Mutating an antibody Fv against a DUF982 protein

The target is a DUF982 domain-containing protein from Hyphomicrobiales: MSERTFEIPVFVRAAEGLIQEIACLEDACDFLDEWPKHRRGVIYETAKRACHRAFDGLMTLKAARDAFAGFARSARILEDVSTAVPWVAGKAGETGGVAA

The starting antibody Fv is: VH: EVQLVQSGAEVKKPGSSVKVSCKASGGSFSKYLFSWVRQAPGQGLEWMGVINPIKGRINYAQKFQGRVTITADESTSTAYMELSSLRSEDTAVYYCARADVNNGAFESWGQGTLVTVSS VL: NFMLTQPHSVSESPGKTVTISCTRSSGSIRFHRLQWYQQRPGSAPTTVIYENTKRPSGVPDRFSGSIDSSSNSASLTISGLKTEDEADYYCQSYHRSRLYFVFGGGTKLTVL

Modelled complex:
Amino acid sequence: MSERTFEIPVFVRAAEGLIQEIACLEDACDFLDEWPKHRRGVIYETAKRACHRAFDGLMTLKAARDAFAGFARSARILEDVSTAVPWVAGKAGETGGVAA
Amino acid sequence: EVQLVQSGAEVKKPGSSVKVSCKASGGSFSKYLFSWVRQAPGQGLEWMGVINPIKGRINYAQKFQGRVTITADESTSTAYMELSSLRSEDTAVYYCARADVNNGAFESWGQGTLVTVSS
Amino acid sequence: NFMLTQPHSVSESPGKTVTISCTRSSGSIRFHRLQWYQQRPGSAPTTVIYENTKRPSGVPDRFSGSIDSSSNSASLTISGLKTEDEADYYCQSYHRSRLYFVFGGGTKLTVL
């Protein structure tokens, strides 16, 4: 496990409609780097800055995780953890929204 | 130390398929990623695809999508890569490599399997 | 998706220092883990640097890795060059959540 692992992952809907697990700062940064440039507003920038500050030890992992979740919510891609396993019903034996 | 032992060299005709095996020993099989990476003569390393056996997750490089199938058999600690519709351009050494799930470093590499596709 | 770009070849004399660059096309290299591999002719690659700067056991401390955020690049530095260092060198990065790997094109190091 990475030393930058979130206590609770954030689950998001990827562009392909698959559920993607964001389990650490690196995952969050990867996702933000791939986010479309024309959809990068103030909430996106706040999440990016929070993740960068957490990387520098200037903000807690929990605060960065929550900022990322706020971005995911505002982008309407946040998945409810209690229903995060819908991928299992349709995805046994296939690639899914489960992190590496 | 983990050892990855691959199946032997193969000579194949165009249009056929090849299946290369990679047996892991000396460590937990299901806690790692297993990637296949090939190298054509005089060329660089080319990532083909990966399997996470414990999560059941597979992903393929776009170039090989539709031609490559990667599987794993946890009971024998063996990963497999099958490449179909072979062409002369598929002549290469095929490596399996075991990666850490967090940092993606290929900590162990198999010895390589030369696959020659000749007309 | 991103690319990793390396010079095709570098050369330097024994005893000198060489630096091999690896430039990331998108996303900040600072926040992603990058590895370096050495491959001698006829052999499988071996790891010389992982997680940007760390050396596996058995790799001499004359091999070092670094990151430069301003150029968005990583560097492998080999000091005290030996003829046995003549090899191909590859950088590699990994997208954990989407589960894919990227290799640089490789750099042939010649020790003259």

The site is largely helical and acidic, with target E26, D27, D30, D33, E34 and D56 alongside C29, H52 and F55. It extends to a strand at Q20 and to the tail ending in A100. At the start, light CDR-L1 and CDR-L3 meet the helices, while heavy CDR-H2 reaches the tail. Antibody residues are marked heavy or light and numbered sequentially along each chain. All structures and binding changes described here come from computation, not from measurement. Each trial is built on and compared with the incumbent, the best design so far.

Trial 1, light R98Y, is predicted to destabilize the complex. The arginine in CDR-L3 forms a salt bridge with target E34, which a neutral tyrosine cannot replace. The lost charge is a plausible cause, but the mutant cannot be placed reliably, so its contacts are unknown. The starting design remains the incumbent.

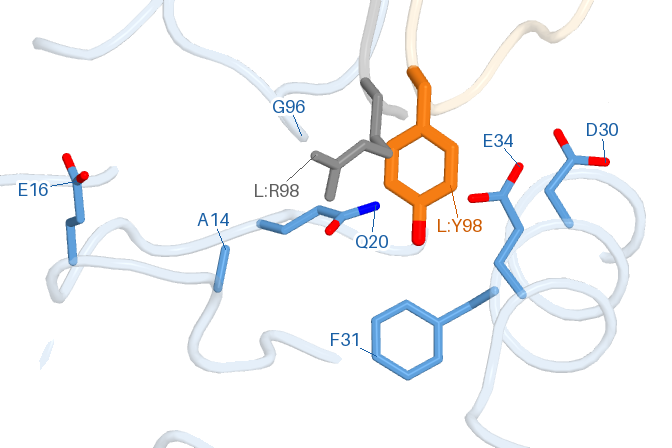
Light R98Y, with the old side chain in gray, the new one in orange and target residues including Q20, D30, F31 and E34 in blue. Only one of the repeated predictions is pictured each time, with dashes for its possible hydrogen bonds; only those that persist from model to model count as bonds in the text.

Trial 2 makes light S28E, and predicted binding is stronger. The CDR-L1 serine only grazes target D33, and the glutamate grazes D33 and H52. The pose shifts: light R33 gains a salt bridge with target D27, while light H95 loses its hold on target E34 and heavy R57 leaves target V98. The benefit may be indirect, since the glutamate itself does little. S28E is carried forward.

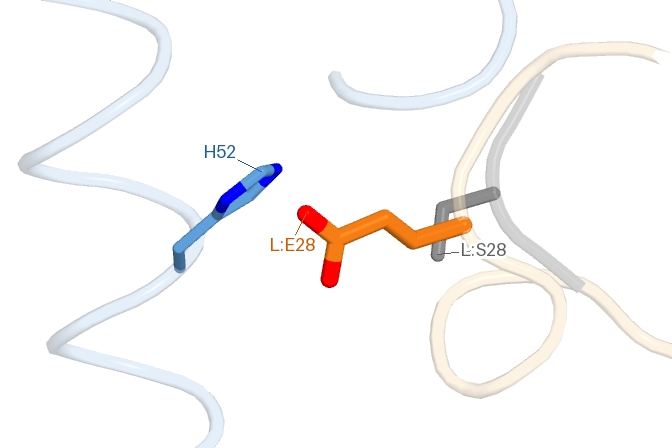
Light S28E, shown with target H52.

With light R98F in trial 3, predicted affinity falls. The phenylalanine lies against target F31 and E34, but the salt bridge to E34 is gone, as is the one between light R33 and target D27. Light R96 and S97 pick up backbone-mediated hydrogen bonds. Both aromatic replacements at this position fare worse, suggesting that charge matters more here than ring packing. The arginine stays.

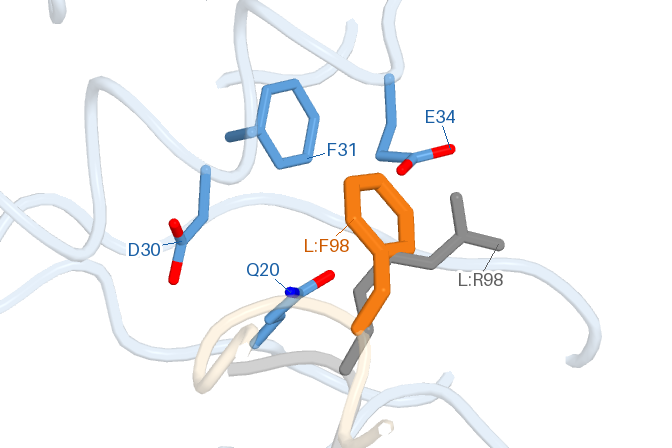
Light R98F beside target Q20, D30, F31 and E34.

Trial 4, heavy L33I, leaves predicted binding essentially unchanged. Neither side chain at this CDR-H1 position keeps in contact with the target. Light R33 gains a salt bridge with target E26, with no evident net benefit, and the incumbent stands.

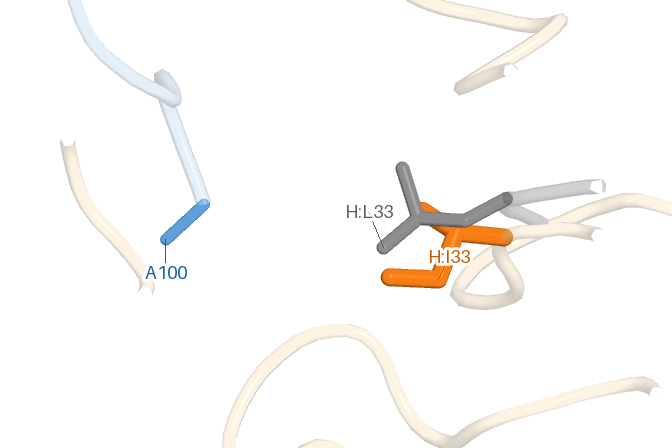
Heavy L33I, shown with target A100.

In trial 5, light R96V is predicted to bind far more weakly. The CDR-L3 arginine rests against target D27 and pairs with its charge. Valine has neither the reach nor the charge for that, which probably explains the drop, although the mutant yields no trustworthy pose to inspect. The mutation is discarded.

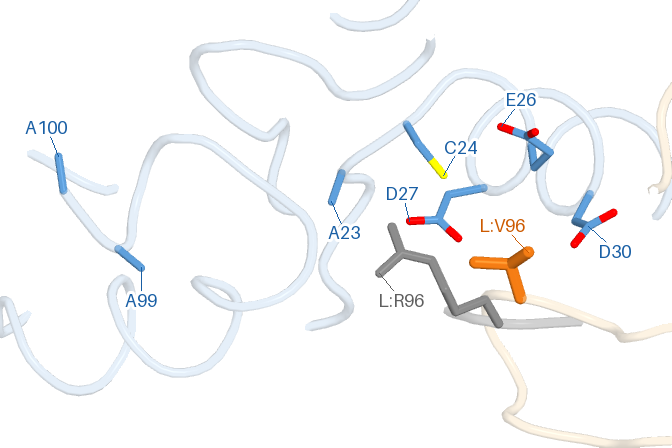
Light R96V among target residues including E26, D27 and D30.

Trial 6 makes heavy S28T, and predicted affinity holds about level. Like the serine, the threonine in CDR-H1 makes no lasting contact with the target, so its extra methyl group presumably has nothing to act on. The incumbent is retained.

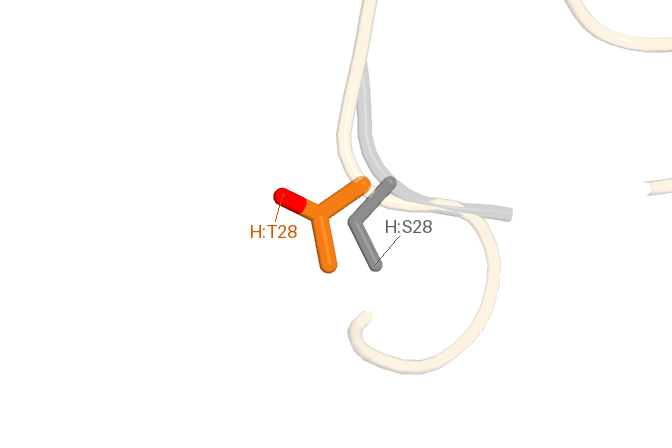
Heavy S28T, with no target residue near enough to draw.

Trial 7 combines heavy R57M/light F31N, and predicted binding is greatly reduced. Heavy R57 only brushes target A99, whereas light F31 in CDR-L1 sits against target C29, H52 and F55. Trading that ring for a small polar amide looks like the costlier change, but the mutant's pose is uncertain and the two mutations are not separated. Neither is kept.

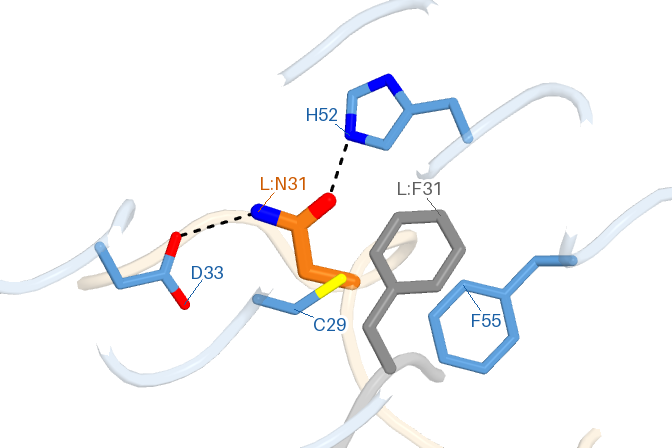
Light F31N with target C29, D33, H52 and F55.

Trial 8, light Y94F/H95Q, is predicted to stabilize the complex. Both sit in CDR-L3. Light 94 makes only glancing contact with target D30, with or without its hydroxyl. Light Q95 keeps the histidine's packing against target D30 and adds a hydrogen bond to E34. As the pose shifts, target E34 also gains a backbone hydrogen bond from light N1 and packing from light R98, while losing its bond to light Y100. A better arrangement around this acid may explain the gain, though neither mutation can be credited alone. Both join the incumbent.

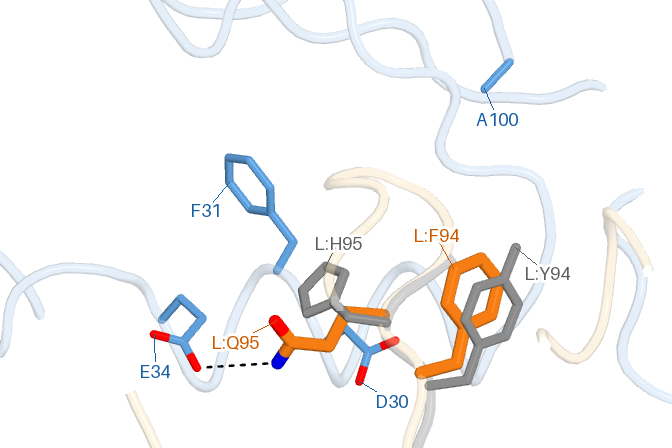
Light Y94F/H95Q with target D30, F31, E34 and A100.

For trial 9, light Q95Y/R96L, predicted affinity falls sharply. The tyrosine spreads over target D30, D33 and E34 and hydrogen bonds to D33 instead of E34. The leucine gives up the salt bridge with target D27 and scarcely reaches D30 and E34. Light N1 and S97 also lose hydrogen bonds in the shifted pose. The result echoes light R96V and points to the missing arginine, but the tyrosine may contribute. The pair is dropped.

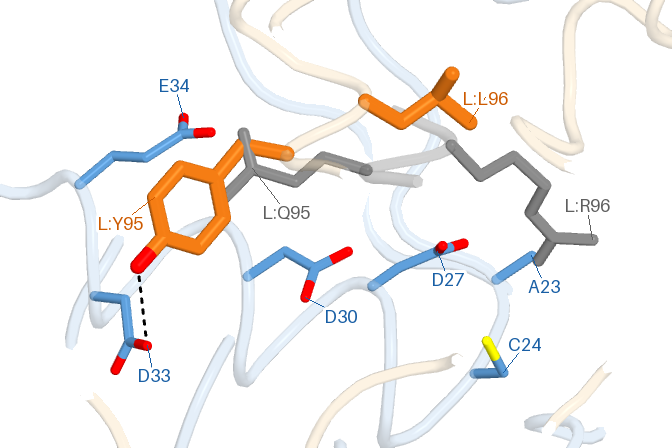
Light Q95Y/R96L near target residues including D27, D30, D33 and E34.

Trial 10 makes light F31L, and predicted binding is weaker. Leucine contacts the same target residues as phenylalanine, namely C29, H52 and F55, so the partners alone do not explain the loss. A flat aromatic ring probably covers this patch more fully than a smaller aliphatic side chain. Phenylalanine stays.

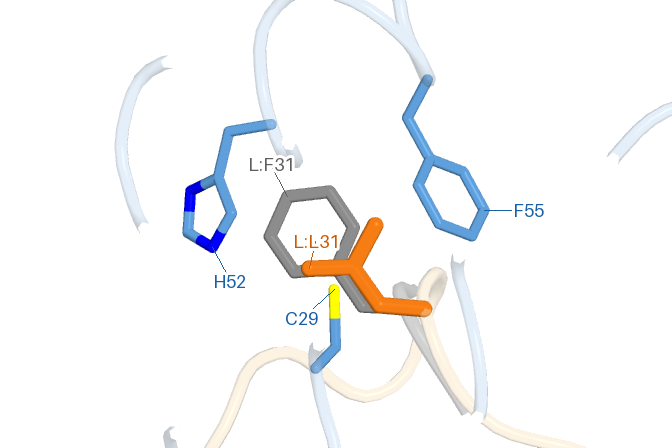
Light F31L against target C29, H52 and F55.

With light H32Q in trial 11, predicted binding is about the same. The CDR-L1 histidine lies against target C29 and D30 and hydrogen bonds to D30 and D33, while glutamine retains only the bond to D30. Light R24 gains salt bridges with target D30 and E34, and light E28 a backbone hydrogen bond to target D33, which may offset the loss. The incumbent does not change.

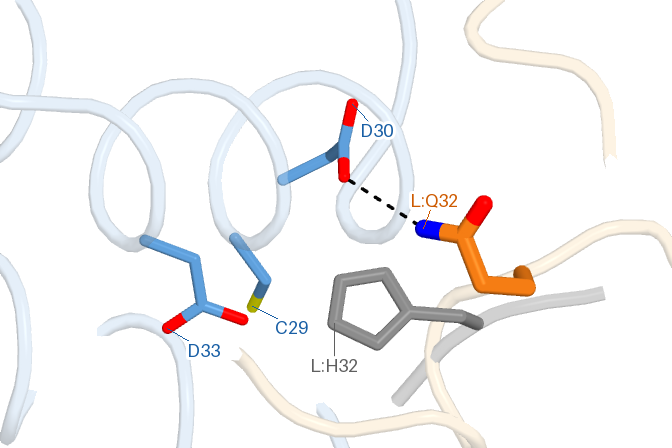
Light H32Q with target C29, D30 and D33.

Trial 12, light F31I, is predicted to destabilize the complex severely. Isoleucine still meets target C29, H52 and F55, and even adds E26. The pose moves, bringing light E28 against target H52 and breaking the hydrogen bond from light S97 to target Q20. A side chain branched close to the backbone may fit this patch poorly despite touching more of the target. It is not adopted.

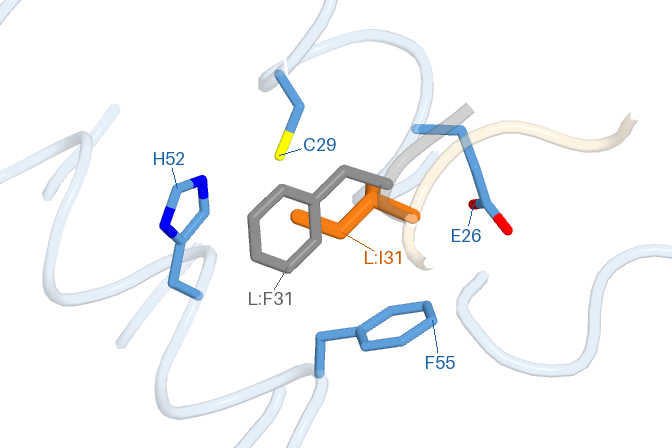
Light F31I with target E26, C29, H52 and F55.

In trial 13, heavy R57K makes little difference to predicted affinity. In the incumbent this CDR-H2 arginine leans on target G97 in the tail; after a shift in pose, the lysine just skims target I19. The tail contact appears to contribute little, though this swap preserves the positive charge and so does not test it. The incumbent carries on.

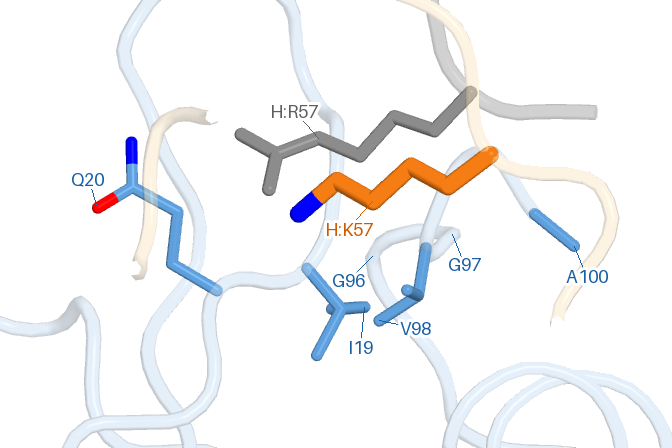
Heavy R57K with target I19, Q20 and tail residues including G97.

Trial 14 makes light S97D, and the design is predicted to bind much more weakly. The CDR-L3 serine both touches and hydrogen bonds to target Q20. Aspartate manages a backbone hydrogen bond there but puts a negative charge near target D30, and light R33 ends up near the likewise positive target R4. Repulsion likely outweighs the new contacts that heavy N52 and light R96 make with target A100. Serine is retained.

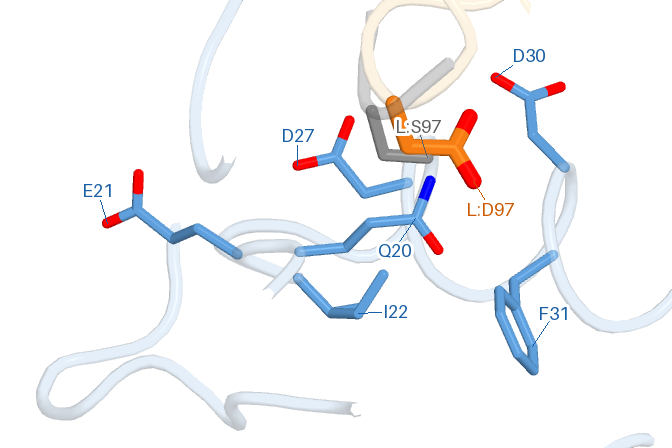
Light S97D among target residues including Q20, D27 and D30.

After light F31T in trial 15, predicted binding is far weaker. Threonine reaches target C29 but no longer H52 or F55. In the altered pose, light E28 settles against target H52 and light S97 against target D27, apparently without making up the difference. Together with leucine and isoleucine, this suggests that the position needs the size and shape of the ring, which the incumbent keeps.

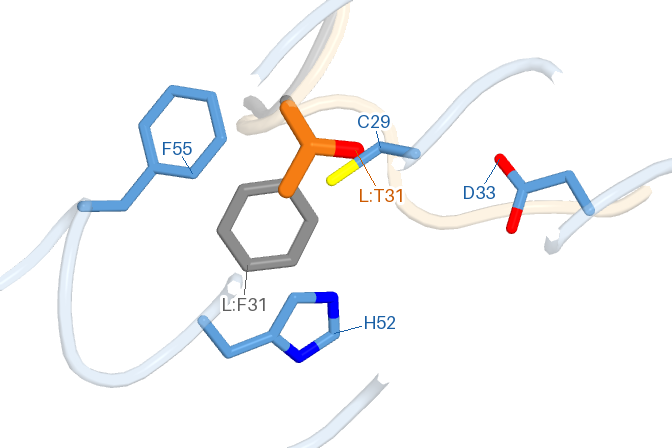
Light F31T with target C29, D33, H52 and F55.

Trial 16 makes light H32K, and predicted affinity rises. The histidine's hydrogen bonds to target D30 and D33 give way to salt bridges with both, while the pose adjusts and the packing against C29 and D30 is lost. Neutral glutamine brings no gain at this position, so a full positive charge between the two acids is the likely advantage. H32K enters the incumbent.

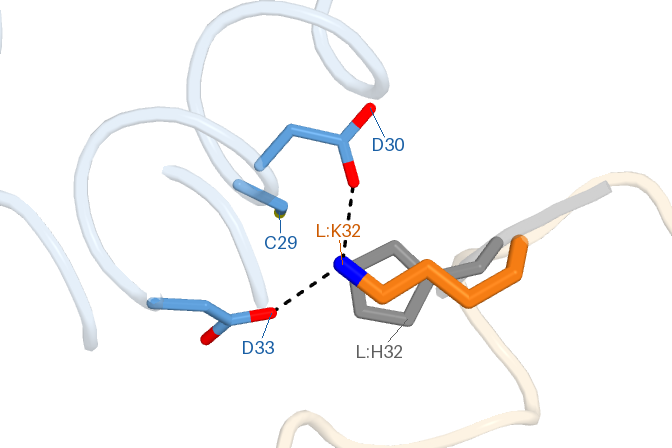
Light H32K with target C29, D30 and D33.

Trial 17 pairs light R30Q/L99F, and predicted binding is sharply reduced. In CDR-L1, the glutamine loses the arginine's salt bridge with target D56 and only brushes F55. In CDR-L3, the phenylalanine fails to keep the leucine's contact with target A100. The pose changes, placing light E28 near the like charge of target D33 and pulling light S97 off target Q20. New salt bridges, from light E28 to target K48 and light R33 to target E26, seem insufficient to compensate. Either mutation could be responsible, and both are set aside.

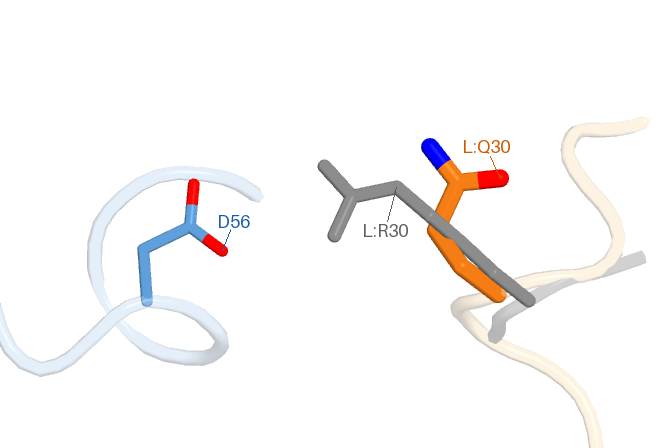
Light R30Q, shown with target D56.

Trial 18, heavy K55Y, leaves predicted binding roughly unchanged. The CDR-H2 lysine hydrogen bonds to the backbone of target A99 and A100 and rests on A100, whereas tyrosine barely reaches A99. In the shifted pose, light R96 gains a salt bridge with target E21 and a hydrogen bond to its backbone. Either these compensate or the tail contacts are worth little. The lysine stays.

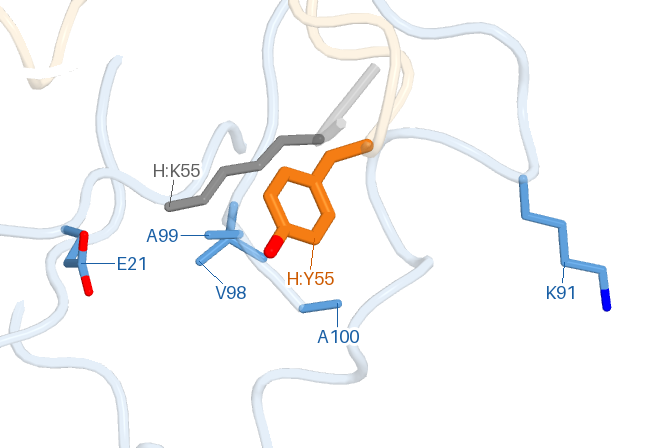
Heavy K55Y with target E21, K91, V98, A99 and A100.

The best design overall is the incumbent from trial 16, which carries light S28E/H32K/Y94F/H95Q. It is predicted to bind far more tightly than the start, with a confidently modelled interface. Its sequence is: VH: EVQLVQSGAEVKKPGSSVKVSCKASGGSFSKYLFSWVRQAPGQGLEWMGVINPIKGRINYAQKFQGRVTITADESTSTAYMELSSLRSEDTAVYYCARADVNNGAFESWGQGTLVTVSS VL: NFMLTQPHSVSESPGKTVTISCTRSSGEIRFKRLQWYQQRPGSAPTTVIYENTKRPSGVPDRFSGSIDSSSNSASLTISGLKTEDEADYYCQSFQRSRLYFVFGGGTKLTVL

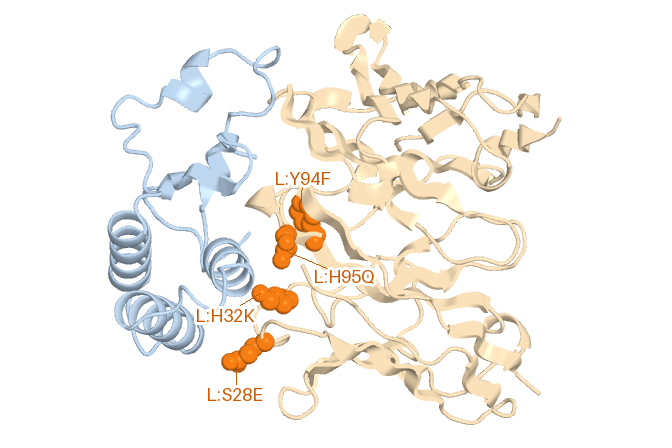
The whole final complex, with the target in pale blue, the antibody in pale orange and the side chains that differ from the start as orange spheres.

Against this target, the predictions favor positive side chains facing the acidic helices, around an aromatic anchor. The light chain carries most of the interface. Light K32 pairs with target D30 and D33, light R96 with target D27, and light R98 with target E34. Light R30 pairs with target D56, though its value is tested only in a double mutation. Light F31 is the anchor on target C29, H52 and F55, and no replacement tried matches it.

The predictions also favor neutral hydrogen bonders at light S97, facing target Q20, and light Q95, facing target E34, the latter supported only together with light F94. Light E28 shows that an acid can help at the rim, perhaps by adjusting the pose. The heavy-chain mutations tried alone, whether at the target's tail or out of contact, hardly move predicted affinity. What the predictions disfavor is shrinking the anchor, exchanging the CDR-L3 arginines for hydrophobic or aromatic residues, and placing a negative charge beside target D30.